Target, a carboxymuconolactone decarboxylase family protein from Pseudomonadota: MTIAEDNWNLIKKFTNLTLEDIEKQFVQIFPDLANKIIDDIYGSAYRRKHISMKTRHLITIGIISAMGGCENQLQFQLKAALSLGITPEEIREAFIQVAVFAGNARAINSATIFHSILTEEKINND

Starting binder, a nanobody, with residues counted straight along the chain: QVQLVESGGGLVQVGGSLRLSCVVSGSTSNFFVVGWYRQAPGKRREMVADIYQSGFPEYAGSVKGRFTISRDNAKKTSYLQMNNVKPEDTGVYYCRLISSREYWGQGTQVTVSS

The predicted pose of the binder on its target:
Amino acid sequence: MTIAEDNWNLIKKFTNLTLEDIEKQFVQIFPDLANKIIDDIYGSAYRRKHISMKTRHLITIGIISAMGGCENQLQFQLKAALSLGITPEEIREAFIQVAVFAGNARAINSATIFHSILTEEKINND
Amino acid sequence: QVQLVESGGGLVQVGGSLRLSCVVSGSTSNFFVVGWYRQAPGKRREMVADIYQSGFPEYAGSVKGRFTISRDNAKKTSYLQMNNVKPEDTGVYYCRLISSREYWGQGTQVTVSS
């Protein structure tokens, strides 16, 4: 299956995975759902212009953090936030919102995952 | 302590070329985004180019087609190749890194003369 070039150019900002990696690790798990997700996120929501992509992604971080039980997706989306150029300080501000409106437990769990991402020292950009 | 040191700035004639370098020293986590920003006197600092972790570059409209950003992960260095420079390219150019923190370099002056 071929991801549309415009969607792929957007996806490249979120991850260092190759197209082959995404095919094997995500699309092959459930191709119909994966295609829907790619279209919904990269073909629709993240192309809207009334707020910046970075602002939209901070909202995503807040939602997934507040939900709990989505730790694999939270880890991916926190790495994606950094890849988009959202600063660690800005990401921590999203956790403050979570603490106030969803509770300290959700916020500290999210901050703990984020800390582990930041302390993965010496991992190459590859 | 992480430091970003820019070099390669200077005086360049309109239409000429200049190559800026930014060397990252010290221990840090992944280099998620490496970028170049510039600031002319009395103006806000503006994005010139970013290169994402995937290697995908993004440019400000005013420099697209004239500037090229690249990175050498082995040397922990990023480059901004400035071709066909214009007077509006004059300013202080700053290297920016998104890693465990946001880091900025000290800046290097680029002056485009007619």
């Amino acid at each position: 299956m071929t991801i549309a070039e415009d969607n792929w150019n957007l996806i490249k900002k979120f991850t260092n995975l190759t197209l082959e990696d995404i095919e094997k690790q995500f699309v092959q798990i459930f191709p119909d759902l994966a295609n829907k997700i790619i279209d919904d996120i990269y073909g629709s929501a993240y192309r809207r212009k009334h707020i910046s992509m970075k602002t939209r992604h901070l909202i995503t971080i807040g939602i997934i953090s507040a939900m709990g039980g989505c730790e694999n997706q939270l880890q991916f989306q926190l790495k994606a936030a950094l890849s988009l150029g959202i600063t660690p300080e800005e990401i921590r501000e999203a956790f403050i919102q979570v603490a106030v409106f969803a509770g300290n437990a959700r916020a500290i769990n999210s901050a703990t995952i984020f800390h582990s991402i930041l302390t993965e020292e010496k991992i190459n950009n590859d | 302590q992480v430091q970003l040191v820019e070099s390669g700035g200077g005086l360049v004639q309109v239409g000429g070329s200049l190559r800026l370098s930014c060397v990252v020293s010290g221990s840090t986590s992944n280099f998620f985004v490496v970028g170049w920003y510039r600031q002319a006197p009395g103006k806000r600092r503006e994005m010139v180019a970013d290169i994402y972790q995937s290697g995908f570059p993004e440019y400000a409209g005013s420099v697209k087609g004239r500037f090229t950003i690249s990175r050498d992960n082995a040397k922990k260095t990023s480059y901004l190749q400035m071709n066909n420079v214009k007077p509006e390219d004059t300013g202080v150019y700053y290297c920016r890194l998104i890693s465990s923190r946001e880091y900025w370099g000290q800046g290097t002056q680029v002056t485009v003369s007619s």

Every structure and every outcome below is computed, not measured, so each statement about binding is a prediction.

## Lysine at position 33

Would you expect lysine in place of Val33 to help this binder engage the target? Val33 sits in the binder's first loop, CDR1, and packs on the target's Ser83 and Gly85.

Prediction: Yes, it should help, and by a large margin. The side chain of Lys33 hydrogen-bonds to the backbone of the target's Leu84 and packs on Leu84 as well. Nearby, the binder's Asn30 now packs on Lys122 and its Ile98 on Leu82, while its Tyr52 loses Leu84. The likely reason is the new hydrogen bond, which valine's side chain cannot make; it seems to outweigh having the target's Lys54, a like charge, close by. This mutant becomes the parent.

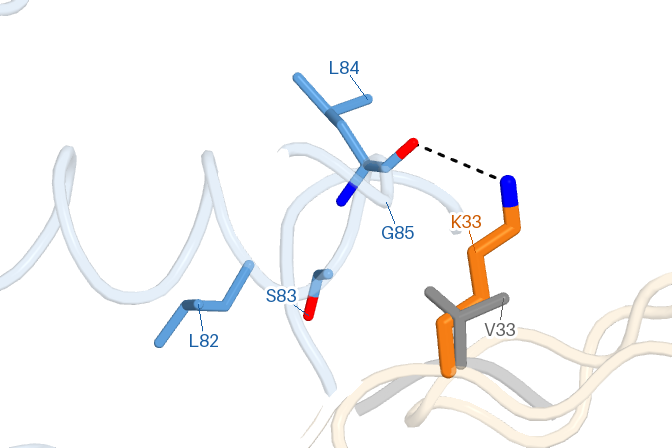
Lysine in place of Val33, with the old side chain in gray, the new one in orange and the target's Leu82, Ser83, Leu84 and Gly85 in blue. Here and below, any dashes link polar atoms that lie close in one sampled model; some don't hold up in repeat predictions, and the text doesn't count them.

## Tryptophan at positions 31 and 99

What happens to binding in the mutant with tryptophan in place of both Phe31 and Ser99? Phe31, in CDR1, only grazes the target's Lys122. Ser99, in the third loop, CDR3, lightly touches Leu82, Pro88 and Leu118.

Prediction: It likely goes down, and steeply. Trp31 finds no lasting contact, and Trp99 still only brushes Leu82 and Leu118. Elsewhere the binder loses the hydrogen bond from Ser29's side chain to the backbone of Leu118, the packing of Asn30 on Lys122, and Gln53's hydrogen bond to Ser83. Added bulk that earns no firm contact may be disturbing its neighbors, but the pair doesn't show which tryptophan matters more. The parent stays.

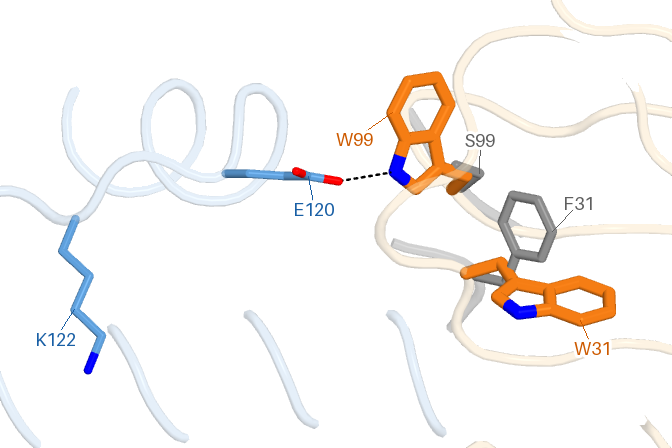
Tryptophan in place of Phe31 and of Ser99, with the target's Glu120 and Lys122.

## Isoleucine at position 28

Does isoleucine in place of Thr28 improve binding, or is it a liability? Thr28 lies in CDR1 and makes only slight contact with the target's Lys122.

Prediction: Neither; it looks neutral. Ile28 has no lasting contact with the target, and the binder's Asn30 no longer packs on Lys122. Since the threonine contributed so little contact, swapping it probably has little to disrupt. The parent is unchanged.

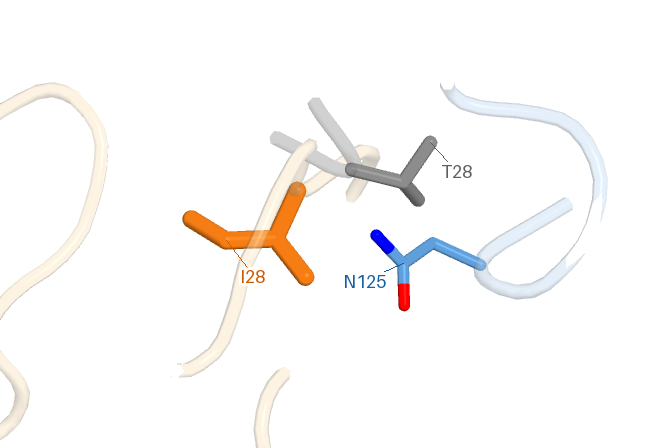
Isoleucine in place of Thr28, with the target's Asn125.

## Glutamate at position 31, threonine at position 99

What happens to binding if we go with glutamate in place of Phe31 and threonine in place of Ser99? In the parent, Phe31 skims the target's Lys122, and Ser99 lightly meets Leu82, Pro88 and Leu118.

Prediction: Binding gets much weaker. A glutamate near a lysine sounds promising, yet Glu31 settles into no steady contact. Thr99 keeps a light touch on Leu82 and Pro88, and the binder's Ser100 gains packing on Leu118. Against that, Ser29 loses its hydrogen bond to the backbone of Leu118, Gln53 loses its bond to Ser83, and Lys33 is no longer near Lys54. Opposite charge seems not to help here without a contact to go with it; how much each change costs remains open. The parent stays.

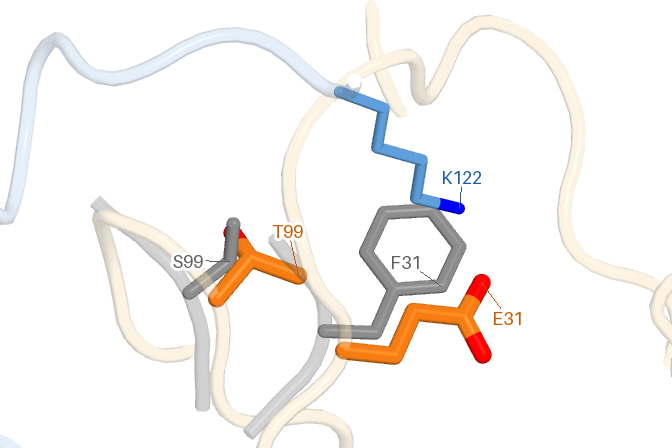
Glutamate in place of Phe31 and threonine in place of Ser99, with the target's Lys122.

## Tyrosine at position 56, phenylalanine at position 100

Would tyrosine in place of Phe56, together with phenylalanine in place of Ser100, strengthen how the binder grips the target? Phe56, in the second loop, CDR2, packs on the target's Lys12 and Lys13. Ser100, in CDR3, just touches Pro88 and Leu118.

Prediction: No, it weakens the grip severely. That is surprising from the contacts alone: Tyr56 packs on Asn9, Lys12 and Lys13, and Phe100 packs on Leu118 and Thr119. The visible loss is Gln53's hydrogen bond to Ser83. Phenylalanine is far larger than serine, so crowding at position 100 is a possible cause, but this mutant alone cannot separate the changes. The parent carries on.

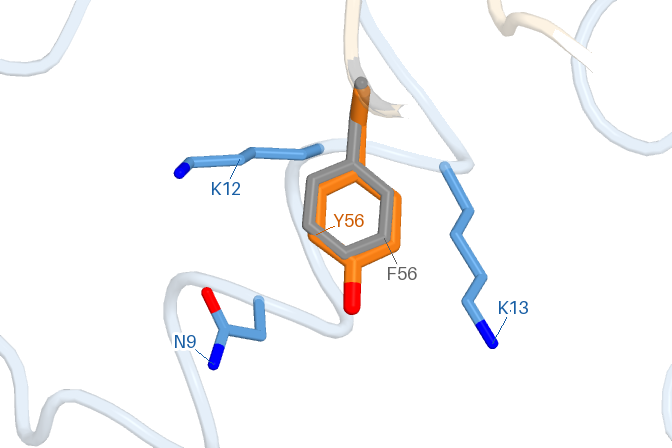
Tyrosine in place of Phe56, with the target's Asn9, Lys12 and Lys13.

## Phenylalanine at position 52

Would you expect phenylalanine in place of Tyr52 to help this binder engage the target? Tyr52 belongs to CDR2 and packs on the target's Lys13. The change removes a hydroxyl and keeps the aromatic ring.

Prediction: No, engagement seems unaffected. Phe52 packs on Lys13 just as tyrosine did, although Gln53's hydrogen bond to Ser83 is lost. The ring probably matters more here than the hydroxyl. The parent stays.

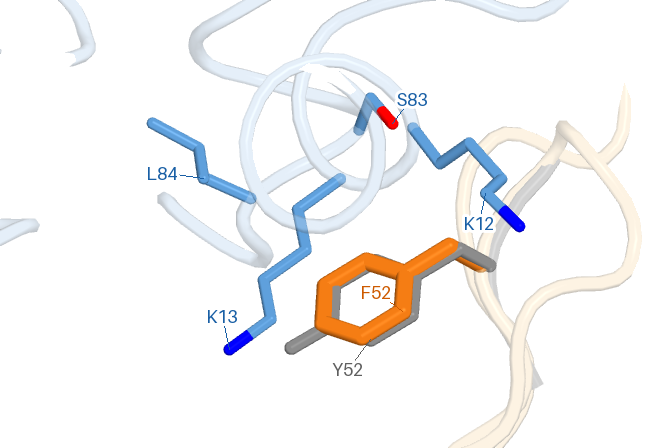
Phenylalanine in place of Tyr52, with the target's Lys12, Lys13, Ser83 and Leu84.

## Asparagine at position 32, tyrosine at position 101

What happens to binding in the mutant with asparagine in place of Phe32 and tyrosine in place of Arg101? Phe32, in CDR1, packs on the target's Leu82; Arg101, in CDR3, has only a faint contact with Pro88.

Prediction: It likely drops sharply. The model gives no trustworthy placement for this mutant, so there are no new contacts to interpret. Putting a polar side chain where a greasy ring met a leucine is a plausible cause, though the change at 101 may share the blame. The parent is kept.

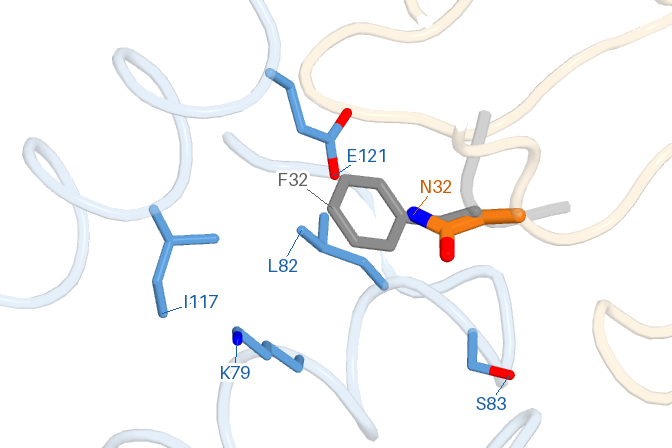
Asparagine in place of Phe32, with the target's Lys79, Leu82, Ser83, Ile117 and Glu121.

## Methionine at position 53, tyrosine at position 56

Does methionine in place of Gln53, with tyrosine in place of Phe56, improve binding, or is the pair a liability? Both residues are in CDR2. Gln53 packs on the target's Asn16 and hydrogen-bonds to Ser83, while Phe56 packs on Lys12 and Lys13.

Prediction: It improves binding, plainly though not dramatically. Met53 packs on Thr15, Asn16, Lys79 and Ser83, and its backbone hydrogen-bonds to Ser83. Tyr56 keeps Lys12 and Lys13. Around them, the binder's Phe32 gains Ile117, and Lys33 moves its hydrogen bond from the backbone of Leu84 to that of Ser83, packs on Gly85 and leaves the vicinity of Lys54; Ile98 loses Gly85. Methionine's flexible, nonpolar side chain probably suits this broader packing, but the changes came together. This mutant is the new parent.

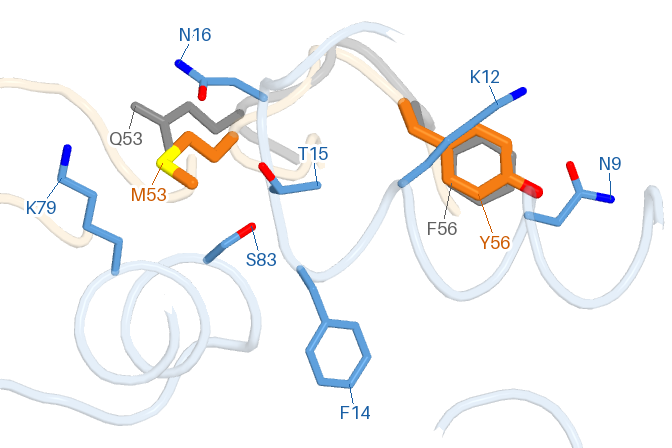
Methionine in place of Gln53 and tyrosine in place of Phe56, with the target's Asn9, Lys12, Phe14, Thr15, Asn16, Lys79 and Ser83.

## Methionine at position 32, histidine at position 96

What happens to binding if we go with methionine in place of Phe32 and histidine in place of Arg96? Phe32 now packs on the target's Leu82 and Ile117. Arg96, in CDR3, has its side chain hydrogen-bonded to the backbone of Gly85, despite the like charge of Lys54 nearby.

Prediction: Binding gets far weaker. Met32 packs on Leu82 and Glu121 but gives up Ile117, and His96 has no lasting contact. The binder's Lys33 loses its hydrogen bond to the backbone of Ser83 and its packing on Leu84. Ser29 trades its side chain's bond to the backbone of Leu118 for one from its own backbone to Asn125, and Tyr56 adds Asn9. Losing arginine's hydrogen bond is a likely part of the cost, with the share due to Met32 unresolved. The parent stays.

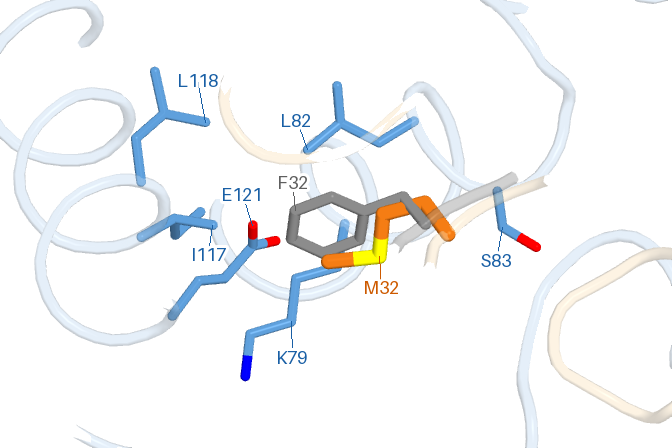
Methionine in place of Phe32, with the target's Lys79, Leu82, Ser83, Ile117, Leu118 and Glu121.

## Asparagine at position 33, glycine at position 101

Would asparagine in place of Lys33, with glycine in place of Arg101, strengthen how the binder grips the target? Lys33's side chain hydrogen-bonds to the backbone of the target's Ser83 and packs on Leu84 and Gly85. Arg101 lightly touches Pro88 and Glu89.

Prediction: Yes, it strengthens binding by a plain margin. Asn33 retains the hydrogen bond to the backbone of Ser83 and the packing on Gly85, giving up Leu84. Gly101 still brushes Pro88, and the binder's Ile98 now packs on Gly85 and Thr87. Asparagine may do better by keeping the polar contact without lysine's charge or length, though glycine's part cannot be separated. This mutant takes over as the parent.

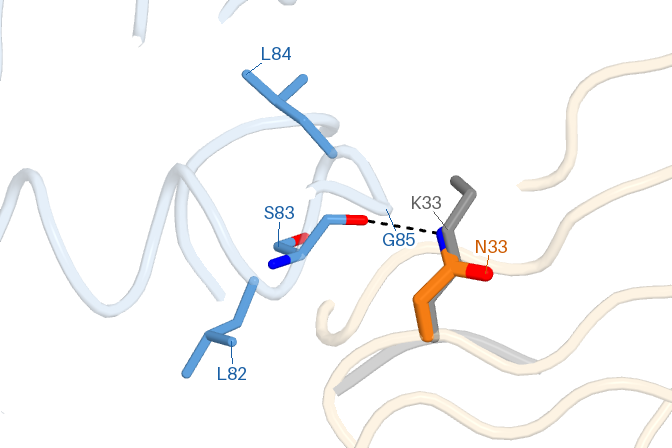
Asparagine in place of Lys33, with the target's Leu82, Ser83, Leu84 and Gly85.

## Asparagine at position 32, isoleucine at position 100

Would you expect asparagine in place of Phe32 and isoleucine in place of Ser100 to help this binder engage the target? Phe32 packs on the target's Leu82 and Ile117, and Ser100 has slight contact with Pro88 and Leu118.

Prediction: No, it should hinder engagement badly. Asn32 still packs on Leu82 and gains a hydrogen bond to Glu121, but loses Ile117. Ile100 packs on Lys122. In CDR2, Met53 lets go of Thr15 and Lys79, while Ser54 adds packing on Lys12. One new hydrogen bond probably doesn't repay the lost nonpolar ring, though Ile100 could also be at fault. The parent remains.

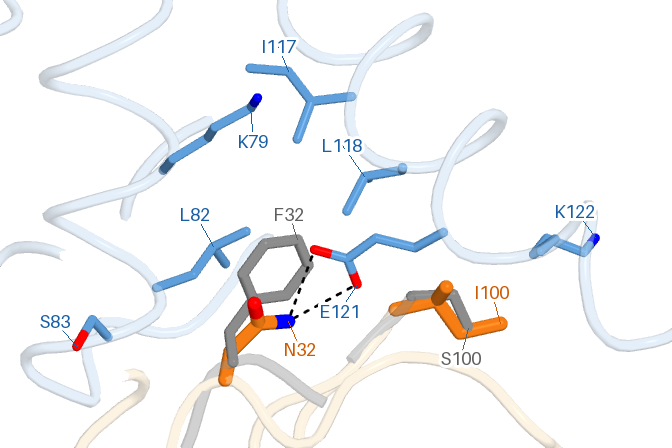
Asparagine in place of Phe32 and isoleucine in place of Ser100, with the target's Lys79, Leu82, Ser83, Ile117, Leu118, Glu121 and Lys122.

## Threonine at position 52

What happens to binding in the mutant with threonine in place of Tyr52? In the current parent, Tyr52 packs on the target's Lys13 and Leu84.

Prediction: It likely goes down a long way. Thr52 still reaches Lys13 but not Leu84, and the neighboring Met53 loses its packing on Lys79 and its backbone hydrogen bond to Ser83. New contacts appear elsewhere: the binder's Asn30 packs on Glu121, Ser99 hydrogen-bonds to Glu121, and Ser100 packs on Leu118. They seem not to make up for a small side chain standing in for a large aromatic one. The parent stays.

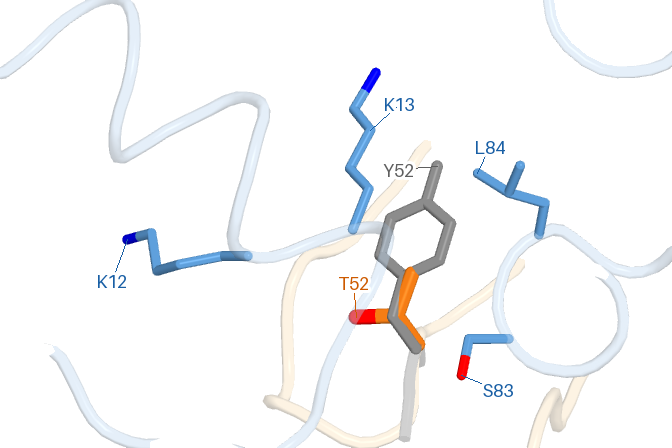
Threonine in place of Tyr52, with the target's Lys12, Lys13, Ser83 and Leu84.

## Serine at positions 96 and 101

Does serine in place of both Arg96 and Gly101 improve binding, or is it a liability? Arg96's side chain hydrogen-bonds to the backbone of the target's Gly85, close to Lys54; Gly101 barely meets Pro88.

Prediction: It's a serious liability. No dependable pose emerges, so the new contacts are unknown. Serine is much shorter than arginine and probably cannot replace its hydrogen bond, but the change at 101 may contribute. The parent is retained.

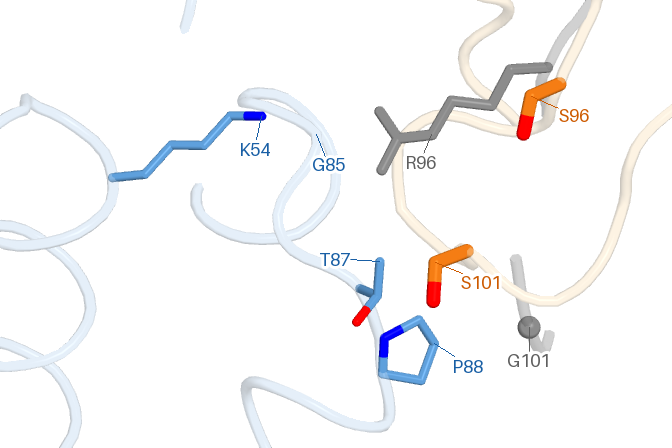
Serine in place of Arg96 and of Gly101, laid onto the earlier design's pose, with the target's Lys54, Gly85, Thr87 and Pro88.

## Phenylalanine at position 56

What happens to binding if we go with phenylalanine in place of Tyr56? Tyr56 packs on the target's Lys12 and Lys13, and this change reverses the earlier one at the same position.

Prediction: Nothing really; it's roughly unchanged. Phe56 packs on the same lysines, so the hydroxyl appears to add little. That also hints that Met53 brought most of the earlier gain it shared with Tyr56. The parent stays.

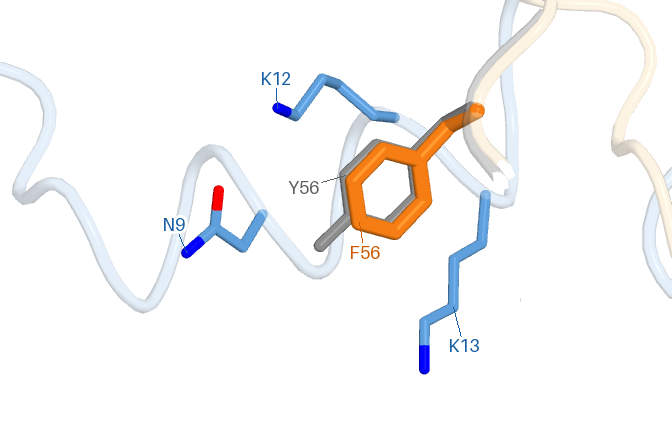
Phenylalanine in place of Tyr56, with the target's Asn9, Lys12 and Lys13.

## Phenylalanine at position 52, in the newer parent

Would phenylalanine in place of Tyr52 strengthen how the binder grips the target, now that its surroundings have changed? Tyr52 packs on the target's Lys13 and Leu84.

Prediction: No, binding stays roughly where it was. Phe52 keeps both Lys13 and Leu84, and the binder's Asn73 picks up packing on Asp126. As before, the aromatic ring seems to be enough without its hydroxyl. The parent is unchanged.

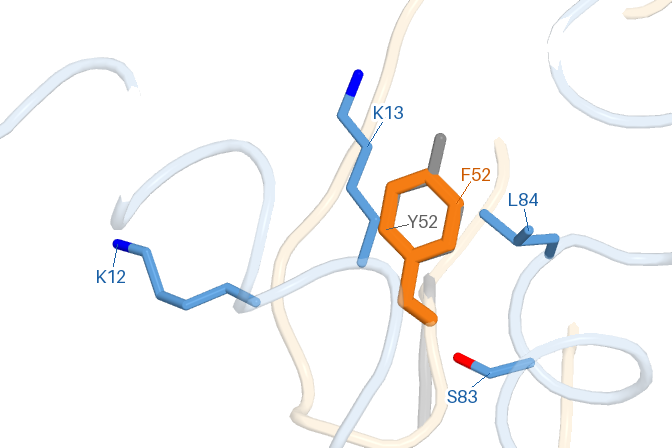
Phenylalanine in place of Tyr52, with the target's Lys12, Lys13, Ser83 and Leu84.

## Tryptophan at position 54

Would you expect tryptophan in place of Ser54 to help this binder engage the target? Ser54, in CDR2, uses its side chain to hydrogen-bond to the backbone of the target's Lys12.

Prediction: No, it should hinder engagement strongly. The model cannot place this mutant with confidence, so no contacts can be read. Tryptophan is probably too large for a spot where a small serine sits against the target. The parent stays.

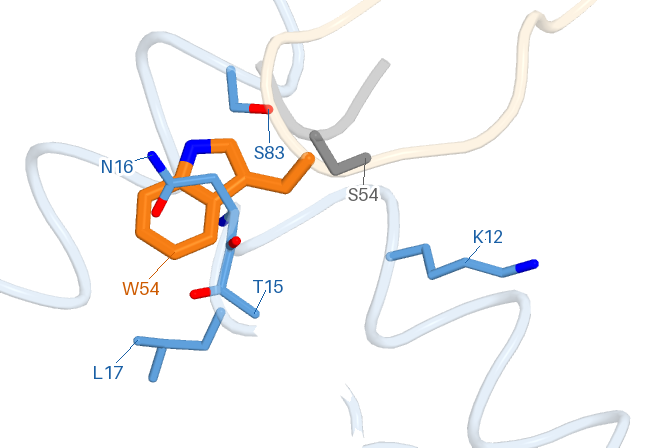
Tryptophan in place of Ser54, laid onto the earlier design's pose, with the target's Lys12, Thr15, Asn16, Leu17 and Ser83.

## Valine at position 52, leucine at position 98

What happens to binding in the mutant with valine in place of Tyr52 and leucine in place of Ile98? Tyr52 packs on the target's Lys13 and Leu84. Ile98, in CDR3, packs on Leu82, Gly85 and Thr87.

Prediction: It likely falls steeply. Again the pose is too uncertain to show what replaces the old contacts. Valine lacks the aromatic ring, which is a likely cause; whether leucine also hurts cannot be told from this pair. The parent remains.

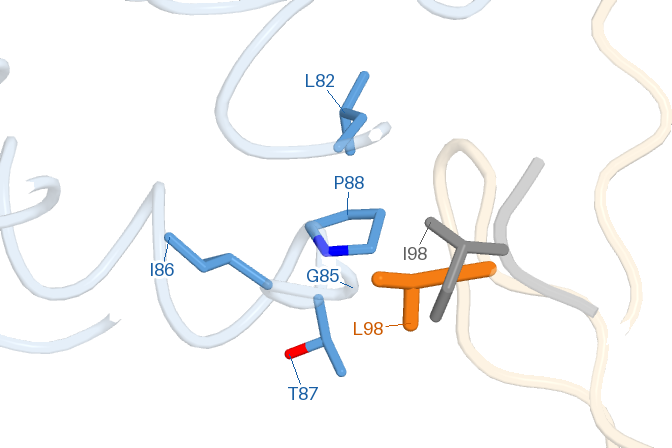
Leucine in place of Ile98, laid onto the earlier design's pose, with the target's Leu82, Gly85, Ile86, Thr87 and Pro88.

## Lysine at position 52

Does lysine in place of Tyr52 improve binding, or is it a liability? The tyrosine being replaced packs on the target's Lys13 and Leu84.

Prediction: It's a heavy liability. Lys52 makes no lasting contact with the target. A positive charge facing Lys13, in place of a ring that packed on it, is probably unfavorable. The parent stays.

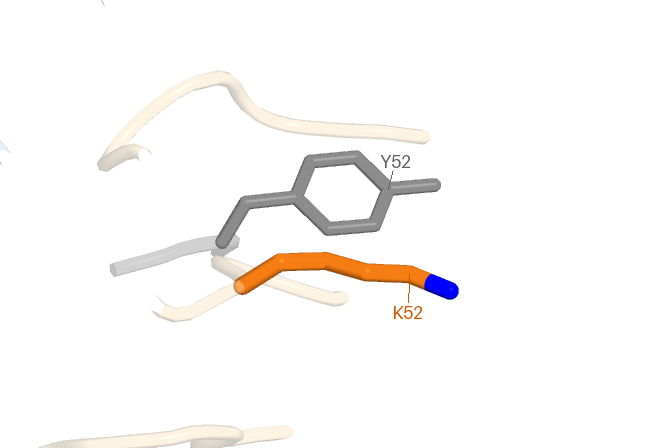
Lysine in place of Tyr52, with the old binder laid onto the new pose and no target residue close enough to be drawn.

## The overall best

The best design is the parent that carries Asn33, Met53, Tyr56 and Gly101, and it is predicted to bind far better than the starting nanobody: QVQLVESGGGLVQVGGSLRLSCVVSGSTSNFFNVGWYRQAPGKRREMVADIYMSGYPEYAGSVKGRFTISRDNAKKTSYLQMNNVKPEDTGVYYCRLISSGEYWGQGTQVTVSS

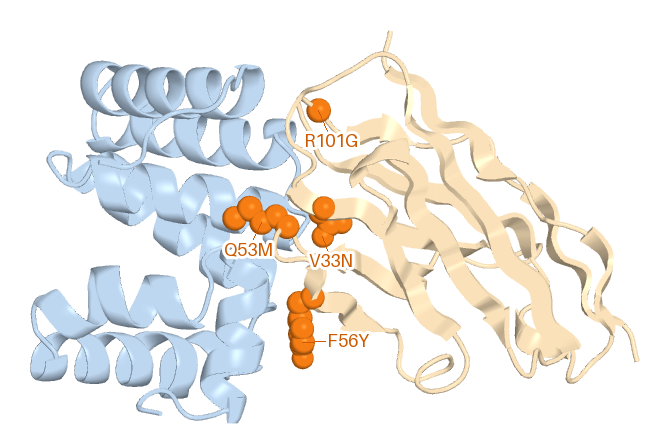
The whole final complex, with the target in pale blue, the binder in pale orange and the side chains that differ from the start as orange spheres.

## What this target wants from a binder

The predictions favor an aromatic side chain at binder position 52, against the target's Lys13 and Leu84. Phenylalanine matches tyrosine there, while threonine and lysine each fail alone and valine fails alongside another change. Position 56 accepts either tyrosine or phenylalanine over Lys12 and Lys13.

Position 33 favors a polar side chain that can hydrogen-bond to the target's backbone around Ser83 and Leu84. Lysine clearly beats valine, and asparagine looks better still, though it arrived with Gly101. Methionine suits position 53, probably through its packing near Thr15, Lys79 and Ser83.

Phenylalanine at 32, over Leu82 and Ile117, and arginine at 96, bonded to the backbone of Gly85, both look worth keeping. Every replacement tried at either came with a second change, so that advice is less certain. Small Ser54 should stay small. Ile98 packs well on Leu82, Gly85 and Thr87, but its one replacement was also paired. Glu58 forms a salt bridge with Lys13 and Glu102 packs on Thr87; neither was tested, so keeping them is simply the cautious choice.

The predictions advise against bulk at position 54, added positive charge at 52, and loss of the ring there. Changes at 31, 99 and 100 all accompanied large losses, always in pairs, so they call for caution more than a firm rule. Position 28 appears tolerant, and offers little to gain.